# Fitting a nanobody to a HicA toxin

A glutamate near the C-terminus stands out on this target, a type II toxin-antitoxin system HicA family toxin from Lactobacillaceae. The starting nanobody meets it with both backbone and side chains of its first binding loop, CDR1.

Target sequence: MIKISSVEKLKAKFFKNPVAKDLKFNDAKKLLISYGCKLQNNSGGSHYAVTHINHSDTLILPKHTVPLKRYNIKQIRDFISDIENAEEEK

Starting nanobody: EVQLAESGGGLVEPGGSLRLSCAASGRTSSVNYLGWGRQAPGKQRELVATINSQGDTDYVDSVKGRFTISRDNAKNTVYLQMNSLKPEDTAVYYCNAIRILRTGSLDISWGQGTQVTVSS

Backbone model:
């Protein structure tokens, strides 16, 4: 059995409404990496810079043990949507 | 739209090897996995192997240890090395590109297929 299902479930959960309250940094990392994103902790603090070769903006995400806040989930949605749409705009 | 072009199929004796190639082009930034599926006569198409942009792979149990998927990100090309081929591997092999939809469902684009026949 081919095992794709964990990222599938994560994407569905990141995009469902109302915004899920139990998504954590590592869940976001797993989904973003599936799009080819890089996550870097340049300052040594709790915040990671998320970049993608086809996206000029940088997304900043906090790494904490508590779930991501609603506005972080929305930022992740927008970042992924921008990656998905980048080739359409050219 | 993703364009997929397979090659490398053919006729081979049991125990032999073949290497399939697939060039992907077009709108590839939203593709979460590249891979291979196959459809044997009278059967439904099945996924065989997948690979993501980080090189993580997965296989259907019947080919584990015999088939190896790999990719060259610079060429946007995915390969399937098929060793120790058996008659039951006979099928049309299709390259695929898998997008995960926001519902969590898969949207799979398929190539035209290449015939692999394993026969003495």
């Amino acid at each position: 059995m081919i095992k794709i299902s964990s990222v599938e479930k994560l994407k569905a959960k990141f995009f469902k409404n109302p915004v899920a309250k139990d998504l954590k940094f590592n869940d976001a990392k797993k989904l973003l990496i599936s799009y080819g994103c890089k996550l870097q902790n340049n300052s040594g603090g709790s915040h990671y810079a998320v970049t993608h070769i086809n996206h000029s903006d940088t997304l900043i995400l906090p790494k904490h043990t508590v779930p991501l806040k609603r506005y972080n989930i929305k930022q992740i949605r927008d970042f992924i949507s921008d990656i998905e749409n980048a080739e359409e705009e050219k | 739209e993703v364009q997929l072009a397979e090659s490398g199929g053919g006729l081979v004796e049991p125990g032999g090897s073949l290497r399939l190639s697939c060039a992907a082009s077009g709108r590839t930034s939203s593709v979460n996995y590249l891979g291979w599926g196959r459809q044997a006569p009278g059967k439904q198409r099945e996924l065989v192997a997948t690979i993501n942009s980080q090189g993580d792979t997965d296989y259907v149990d019947s080919v584990k240890g015999r088939f190896t998927i790999s990719r060259d990100n610079a060429k946007n090309t995915v390969y399937l090395q098929m060793n120790s081929l058996k008659p039951e591997d006979t099928a049309v092999y299709y390259c695929n590109a898998i997008r995960i939809l926001r519902t969590g469902s898969l949207d799979i684009s398929w190539g035209q297929g290449t015939q692999v026949t394993v026969s003495s």

That glutamate is target Glu87. The binder's CDR2 lies against target Ile2, Lys3 and Ile33, while CDR3 reaches target Ile4, Lys11 and Glu84. All structures and binding effects here are inferred by computation, not observed. Substitutions are always in the binder, and each mutant is made from, and compared with, the best design so far.

## Ser29→Tyr + Val31→Ile + Asn32→Ser

Should we worry that these CDR1 substitutions harm binding? Yes, binding is predicted to worsen.

Binder Ser29 hydrogen-bonds to target Glu87 and the backbone of target Ile83, and binder Asn32 to target Ser34, while binder Val31 has no steady partner. The mutant cannot be placed reliably, so no single substitution can be blamed.

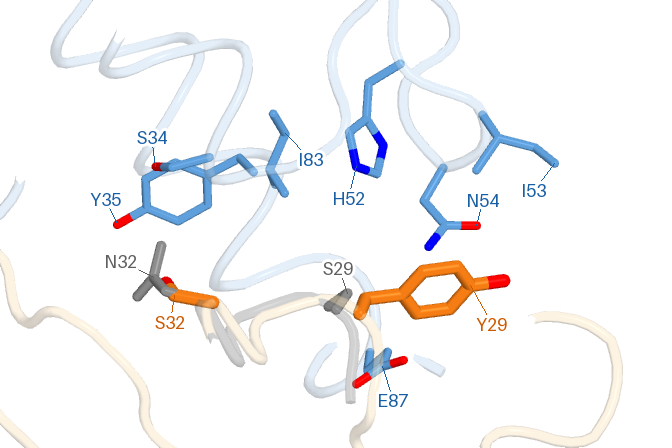
Ser29→Tyr + Asn32→Ser is overlaid on the earlier pose, with old side chains gray, new ones orange and target residues, including Ser34 and Glu87, blue. These views use one predicted model apiece and draw its polar contacts as dashes; a bond that most other predictions lack is treated as absent in the text.

## Ser29→Tyr + Thr57→Ala + Ile100→Leu

Should this mutant bind worse than the starting design? No, it is predicted to bind better, and all three substitutions are kept.

Binder Tyr29 gives up serine's side-chain hydrogen bonds but keeps the backbone bond to target Glu87 and spreads against target His52, Ile53 and Asn54. Binder Leu100 preserves isoleucine's contacts, Ala57 has no steady contact, and Arg27 loses its salt bridge to target Glu88. The ring's broader packing may explain the gain, though it is not tested alone.

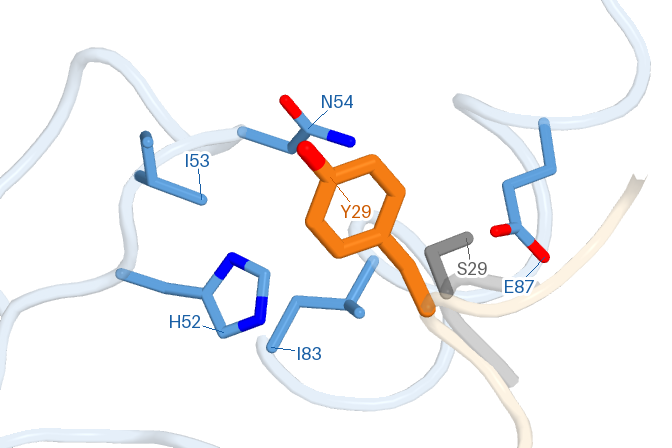
Ser29→Tyr is shown beside target His52, Ile53, Asn54 and Glu87.

## Arg102→Gly + Thr103→Asp + Ser105→Gly

Do these CDR3 substitutions help or hurt? They are predicted to hurt badly.

Binder Arg102 forms a salt bridge with target Glu84, hydrogen-bonds to target Ser81 and rests against target Lys11 and Phe15. The other two positions only graze the toxin. No dependable pose emerges, but glycine cannot replace arginine's contacts, and two new glycines may loosen the loop.

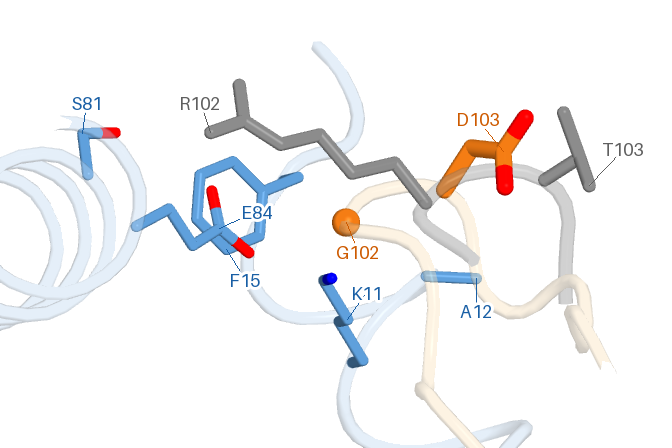
Arg102→Gly + Thr103→Asp is overlaid on the earlier pose near target Lys11, Phe15, Ser81 and Glu84.

## Asp58→Phe + Gly104→Lys + Ser105→Leu

Does this mutant bind more or less avidly than the best design so far? Far less avidly, by prediction.

Binder Asp58 lies against target Ile2 and Lys3, hydrogen-bonding to the latter's backbone, and binder Gly104 and Ser105 skim target Glu8. Phenylalanine cannot make that side-chain bond, and larger residues may crowd CDR3, though the mutant's placement is too uncertain to tell.

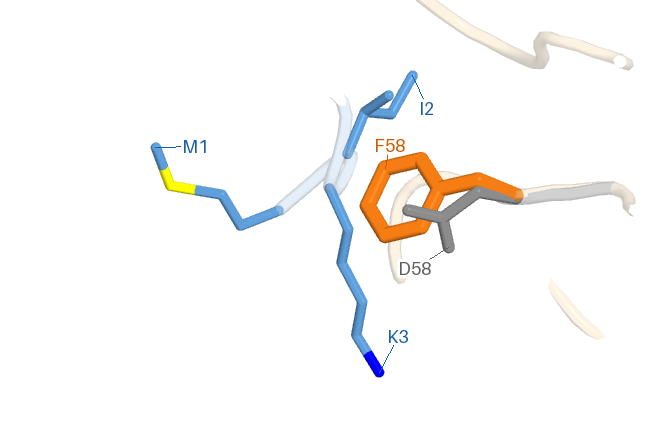
Asp58→Phe is overlaid on the earlier pose beside target Met1, Ile2 and Lys3.

## Val31→Ile + Asn32→Ser + Thr103→Ser

Does this combination reduce binding? No, it greatly increases predicted binding and is carried forward.

Binder Ser32 keeps a hydrogen bond to the backbone of target Ser34, while binder Ile31 and Ser103 make only glancing contact. Binder Arg27 regains its salt bridge to target Glu88, and binder Tyr29 adds a backbone bond to target His52, although binder Ser30 and Leu100 lose backbone bonds. CDR1 may simply sit better. Two of these substitutions also appear in the first mutant, so their effect may depend on the surrounding sequence.

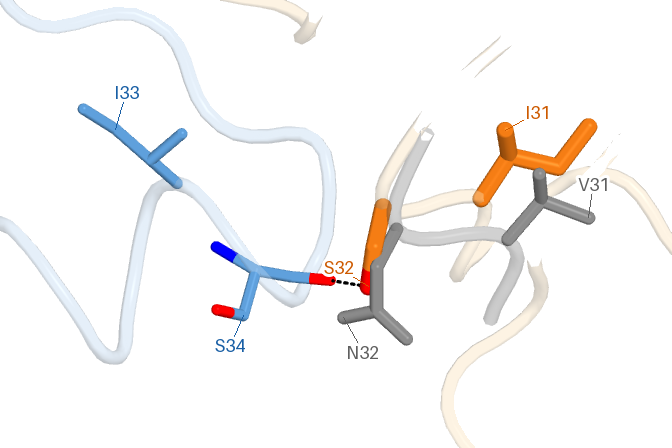
Val31→Ile + Asn32→Ser appears near target Ile33 and Ser34, with the old binder overlaid on the new pose.

## Arg27→Tyr

Is there reason to fear that Arg27→Tyr wrecks binding? Yes, binding is predicted to worsen sharply.

Binder Arg27 lies along target Glu87 and pairs with target Glu88. The mutant has no trustworthy pose, but a bulky neutral ring plausibly suits this acidic patch less than a flexible positive side chain.

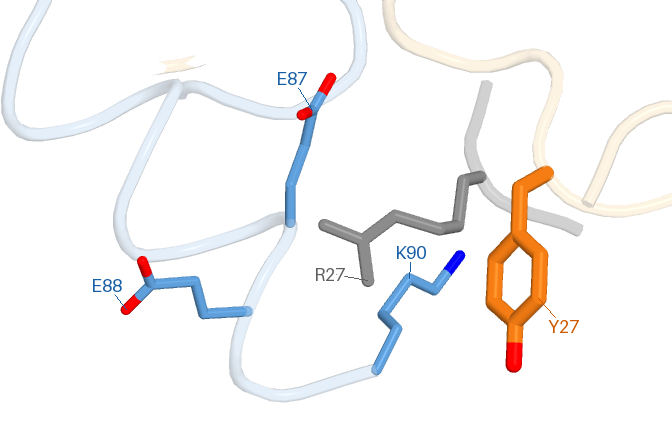
Arg27→Tyr is shown with target Glu87, Glu88 and Lys90.

## Tyr29→Met

Should Tyr29→Met bind worse than the best design so far? Yes, it is expected to bind worse.

Binder Met29 keeps the backbone bonds to target His52 and Glu87 and still packs widely, but binder Arg27 loses its salt bridge. A rigid ring may position the loop better than a flexible chain.

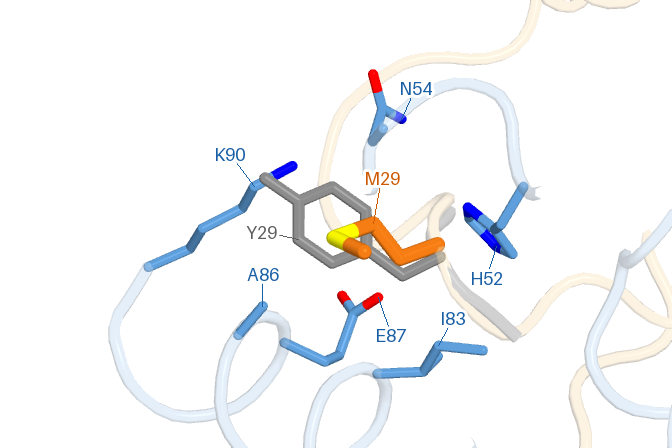
Tyr29→Met is shown among target His52, Asn54, Glu87 and Lys90.

## Tyr59→Phe

Does Tyr59→Phe help or hurt? It helps predicted binding and is kept.

This CDR2 residue loses its hydroxyl and only brushes target Ile2, before and after. The contacts do not explain the gain.

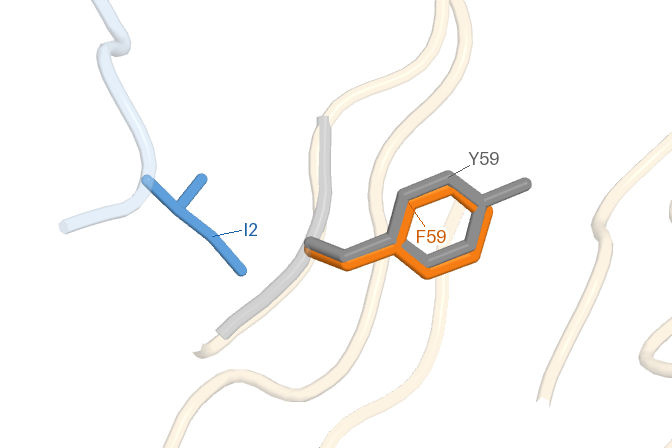
Tyr59→Phe is shown near target Ile2.

## Ile98→Tyr

Does the Ile98→Tyr mutant bind more or less avidly? More avidly, by prediction, so the substitution stays.

Both side chains rest on target Ile4 from the base of CDR3. An aromatic face may cover that hydrophobic residue better, even though binder Leu106 loses contact with target Ser5.

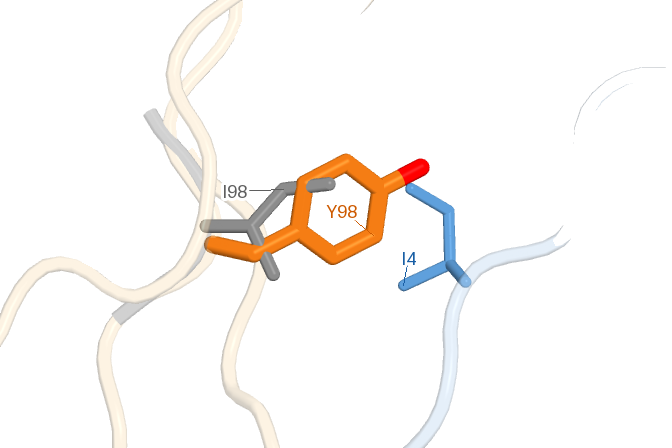
Ile98→Tyr is shown beside target Ile4.

## Asp58→Tyr + Leu100→Phe + Arg102→Thr

Do these substitutions reduce binding? Yes, predicted binding falls steeply.

Beforehand, binder Asp58 touches target Ile2, binder Leu100 nestles against target Val7, Ser34 and Tyr35, and binder Arg102 pairs with target Glu84. Threonine cannot form that salt bridge and the new rings may not fit, but without a reliable pose the cause stays open.

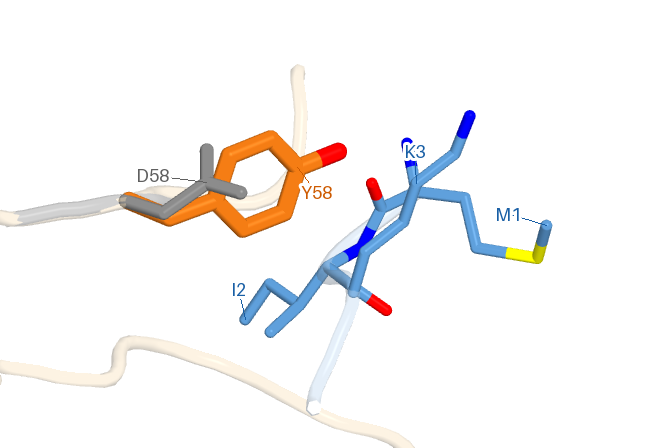
Asp58→Tyr is overlaid on the earlier pose near target Met1, Ile2 and Lys3.

## Asn52→Ser

Is Asn52→Ser cause for concern? Yes, binding is predicted to become far worse.

Binder Asn52, in CDR2, leans on target Ile33. The shorter serine may lose that contact or alter the loop's shape, although no convincing pose is available to check.

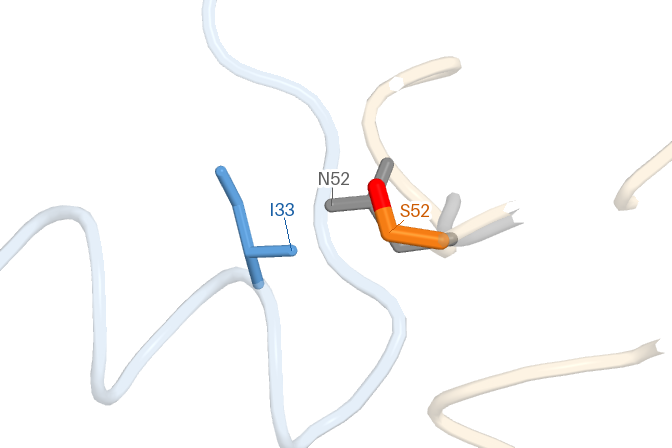
Asn52→Ser is overlaid on the earlier pose beside target Ile33.

## Arg27→Asp

Should we expect Arg27→Asp to bind worse than the best design so far? Yes, its modelled binding is weaker.

Binder Asp27 loses the salt bridge to target Glu88 and puts a negative charge beside target Glu87. Binder Arg102 picks up the pairing with target Glu88, which may explain why the penalty is milder than tyrosine's.

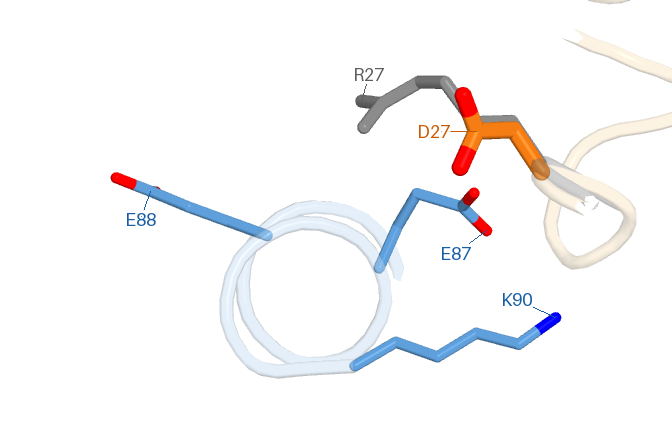
Arg27→Asp is shown with target Glu87, Glu88 and Lys90.

## Thr28→Asp + Ser32→Glu + Tyr98→Lys

Do these three charges help or hurt? They are predicted to hurt severely.

Binder Thr28 makes a backbone bond to target Glu87, binder Ser32 bonds to target Ser34, and binder Tyr98 covers target Ile4. The mutant's pose is unresolved. An acid beside an acid, crowding at position 32 or a charge against a hydrophobic residue could each contribute.

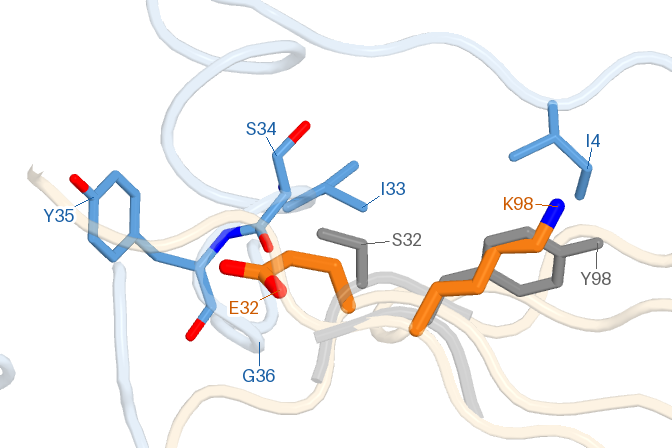
Ser32→Glu + Tyr98→Lys is overlaid on the earlier pose near target Ile4, Ser34 and Tyr35.

## Arg27→Tyr + Tyr33→Phe + Arg102→Ser

Does this mutant hold the target more or less tightly? Far less tightly, by prediction.

The salt bridges to target Glu84 and Glu88 both vanish. Binder Tyr27 turns to target Lys90, and binder Thr28 and Tyr29 lose their backbone bonds to target Glu87. Binder Phe33 keeps tyrosine's contact with target Ile4, so the lost arginines are the likelier cause.

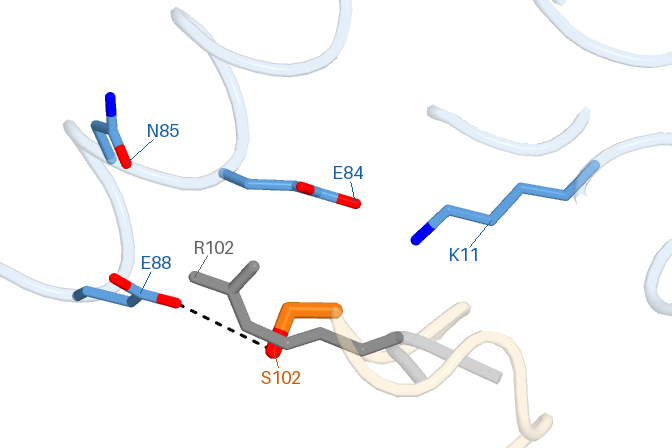
Arg102→Ser is shown with target Lys11, Glu84 and Glu88.

## Ser30→Phe

Does Ser30→Phe reduce binding? Yes, computed binding drops.

Binder Ser30 hardly meets the toxin, whereas Phe30 presses against target Tyr35, Ile83 and Glu84, and binder Arg27 and Arg99 gain salt bridges to target Glu87. These added contacts do not explain the loss, and they show that more contact need not mean better predicted binding.

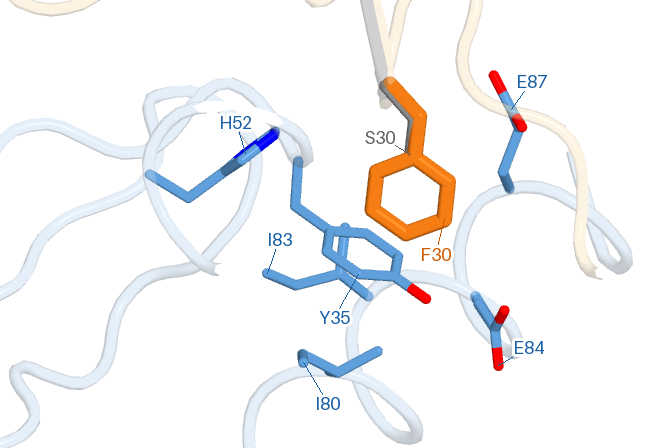
Ser30→Phe is shown among target Tyr35, Ile83, Glu84 and Glu87.

## Arg27→Tyr + Ser32→Thr + Ser103→His

Should we worry about this combination? Yes, binding is predicted to worsen greatly.

Binder Tyr27 again trades the salt bridge for contact with target Lys90, and the neighbouring backbone bonds to target Glu87 disappear. Binder Thr32 touches target Ser34, Tyr35 and Gly36 but loses serine's hydrogen bond, while binder His103 stays peripheral. Arg27→Tyr is costly alone and may account for the result.

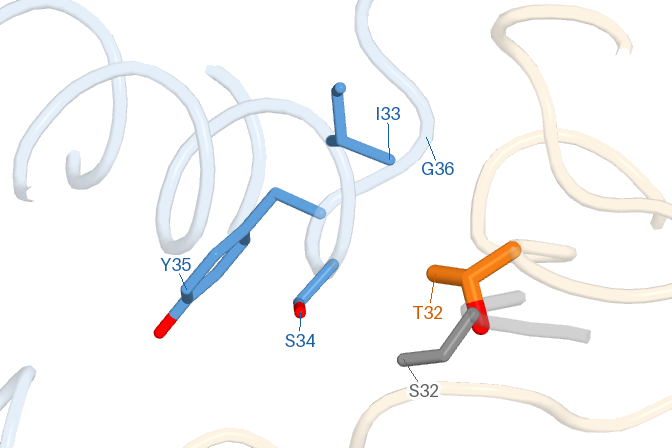
Ser32→Thr is shown beside target Ile33, Ser34, Tyr35 and Gly36.

## Gly26→Phe + Tyr29→Phe + Ser32→Pro

Should this mutant bind worse than the best design so far? Yes, it is predicted to bind far worse.

Binder Phe26 loses glycine's backbone bond to target Lys90, binder Phe29 retains only packing against target Glu87, and binder Pro32 loses the hydrogen bond to target Ser34. Binder Arg27's salt bridge also goes, suggesting that CDR1 as a whole is displaced.

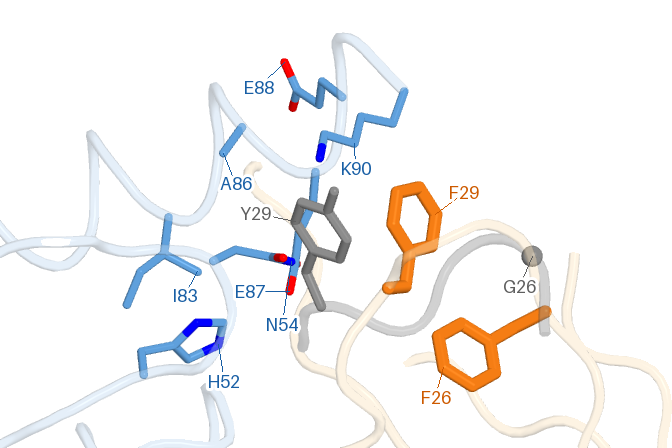
Gly26→Phe + Tyr29→Phe is shown with target His52, Glu87, Glu88 and Lys90.

## The final design

The best design overall carries Ser29→Tyr + Val31→Ile + Asn32→Ser + Thr57→Ala + Tyr59→Phe + Ile98→Tyr + Ile100→Leu + Thr103→Ser. It is predicted to bind far better than the start, with a confidently modelled interface.

Final nanobody: EVQLAESGGGLVEPGGSLRLSCAASGRTYSISYLGWGRQAPGKQRELVATINSQGDADFVDSVKGRFTISRDNAKNTVYLQMNSLKPEDTAVYYCNAYRLLRSGSLDISWGQGTQVTVSS

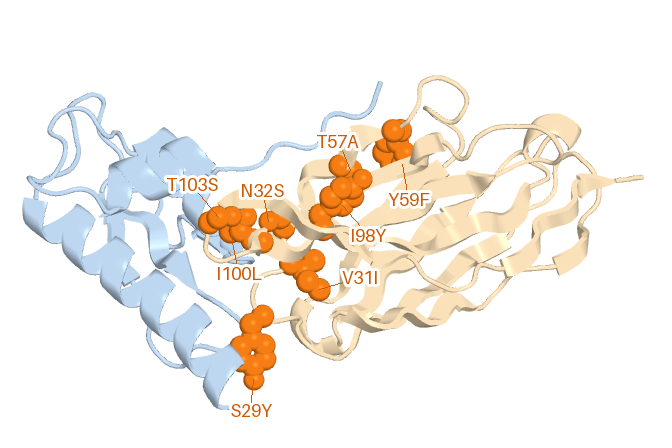
The final complex shows the target in pale blue and the binder in pale orange, with side chains that differ from the start as orange spheres.

## What this target wants

The predictions favor arginines at binder positions 27 and 102, paired with target Glu88 and Glu84 on the acidic helix. Position 27 is tested alone, whereas 102 changes only in combinations. They also favor a CDR1 whose backbone bonds to target His52, Glu87 and Lys90, with tyrosine at binder position 29, a small residue at 30 and serine at 32 to bond with target Ser34.

On the hydrophobic surfaces, they favor binder Tyr98 over target Ile4 and binder Asn52 against target Ile33, with binder Leu100 accommodated beside target Val7. Phenylalanine is preferred at binder position 59, for reasons the contacts do not reveal.

The predictions disfavor tyrosine or aspartate at binder position 27, methionine at 29, phenylalanine at 30 and serine at 52. Less certainly, because these come only in combinations, they also disfavor aromatic rings at 58, lysine at 98 and replacing binder Gly26, Ser32 or Gly104.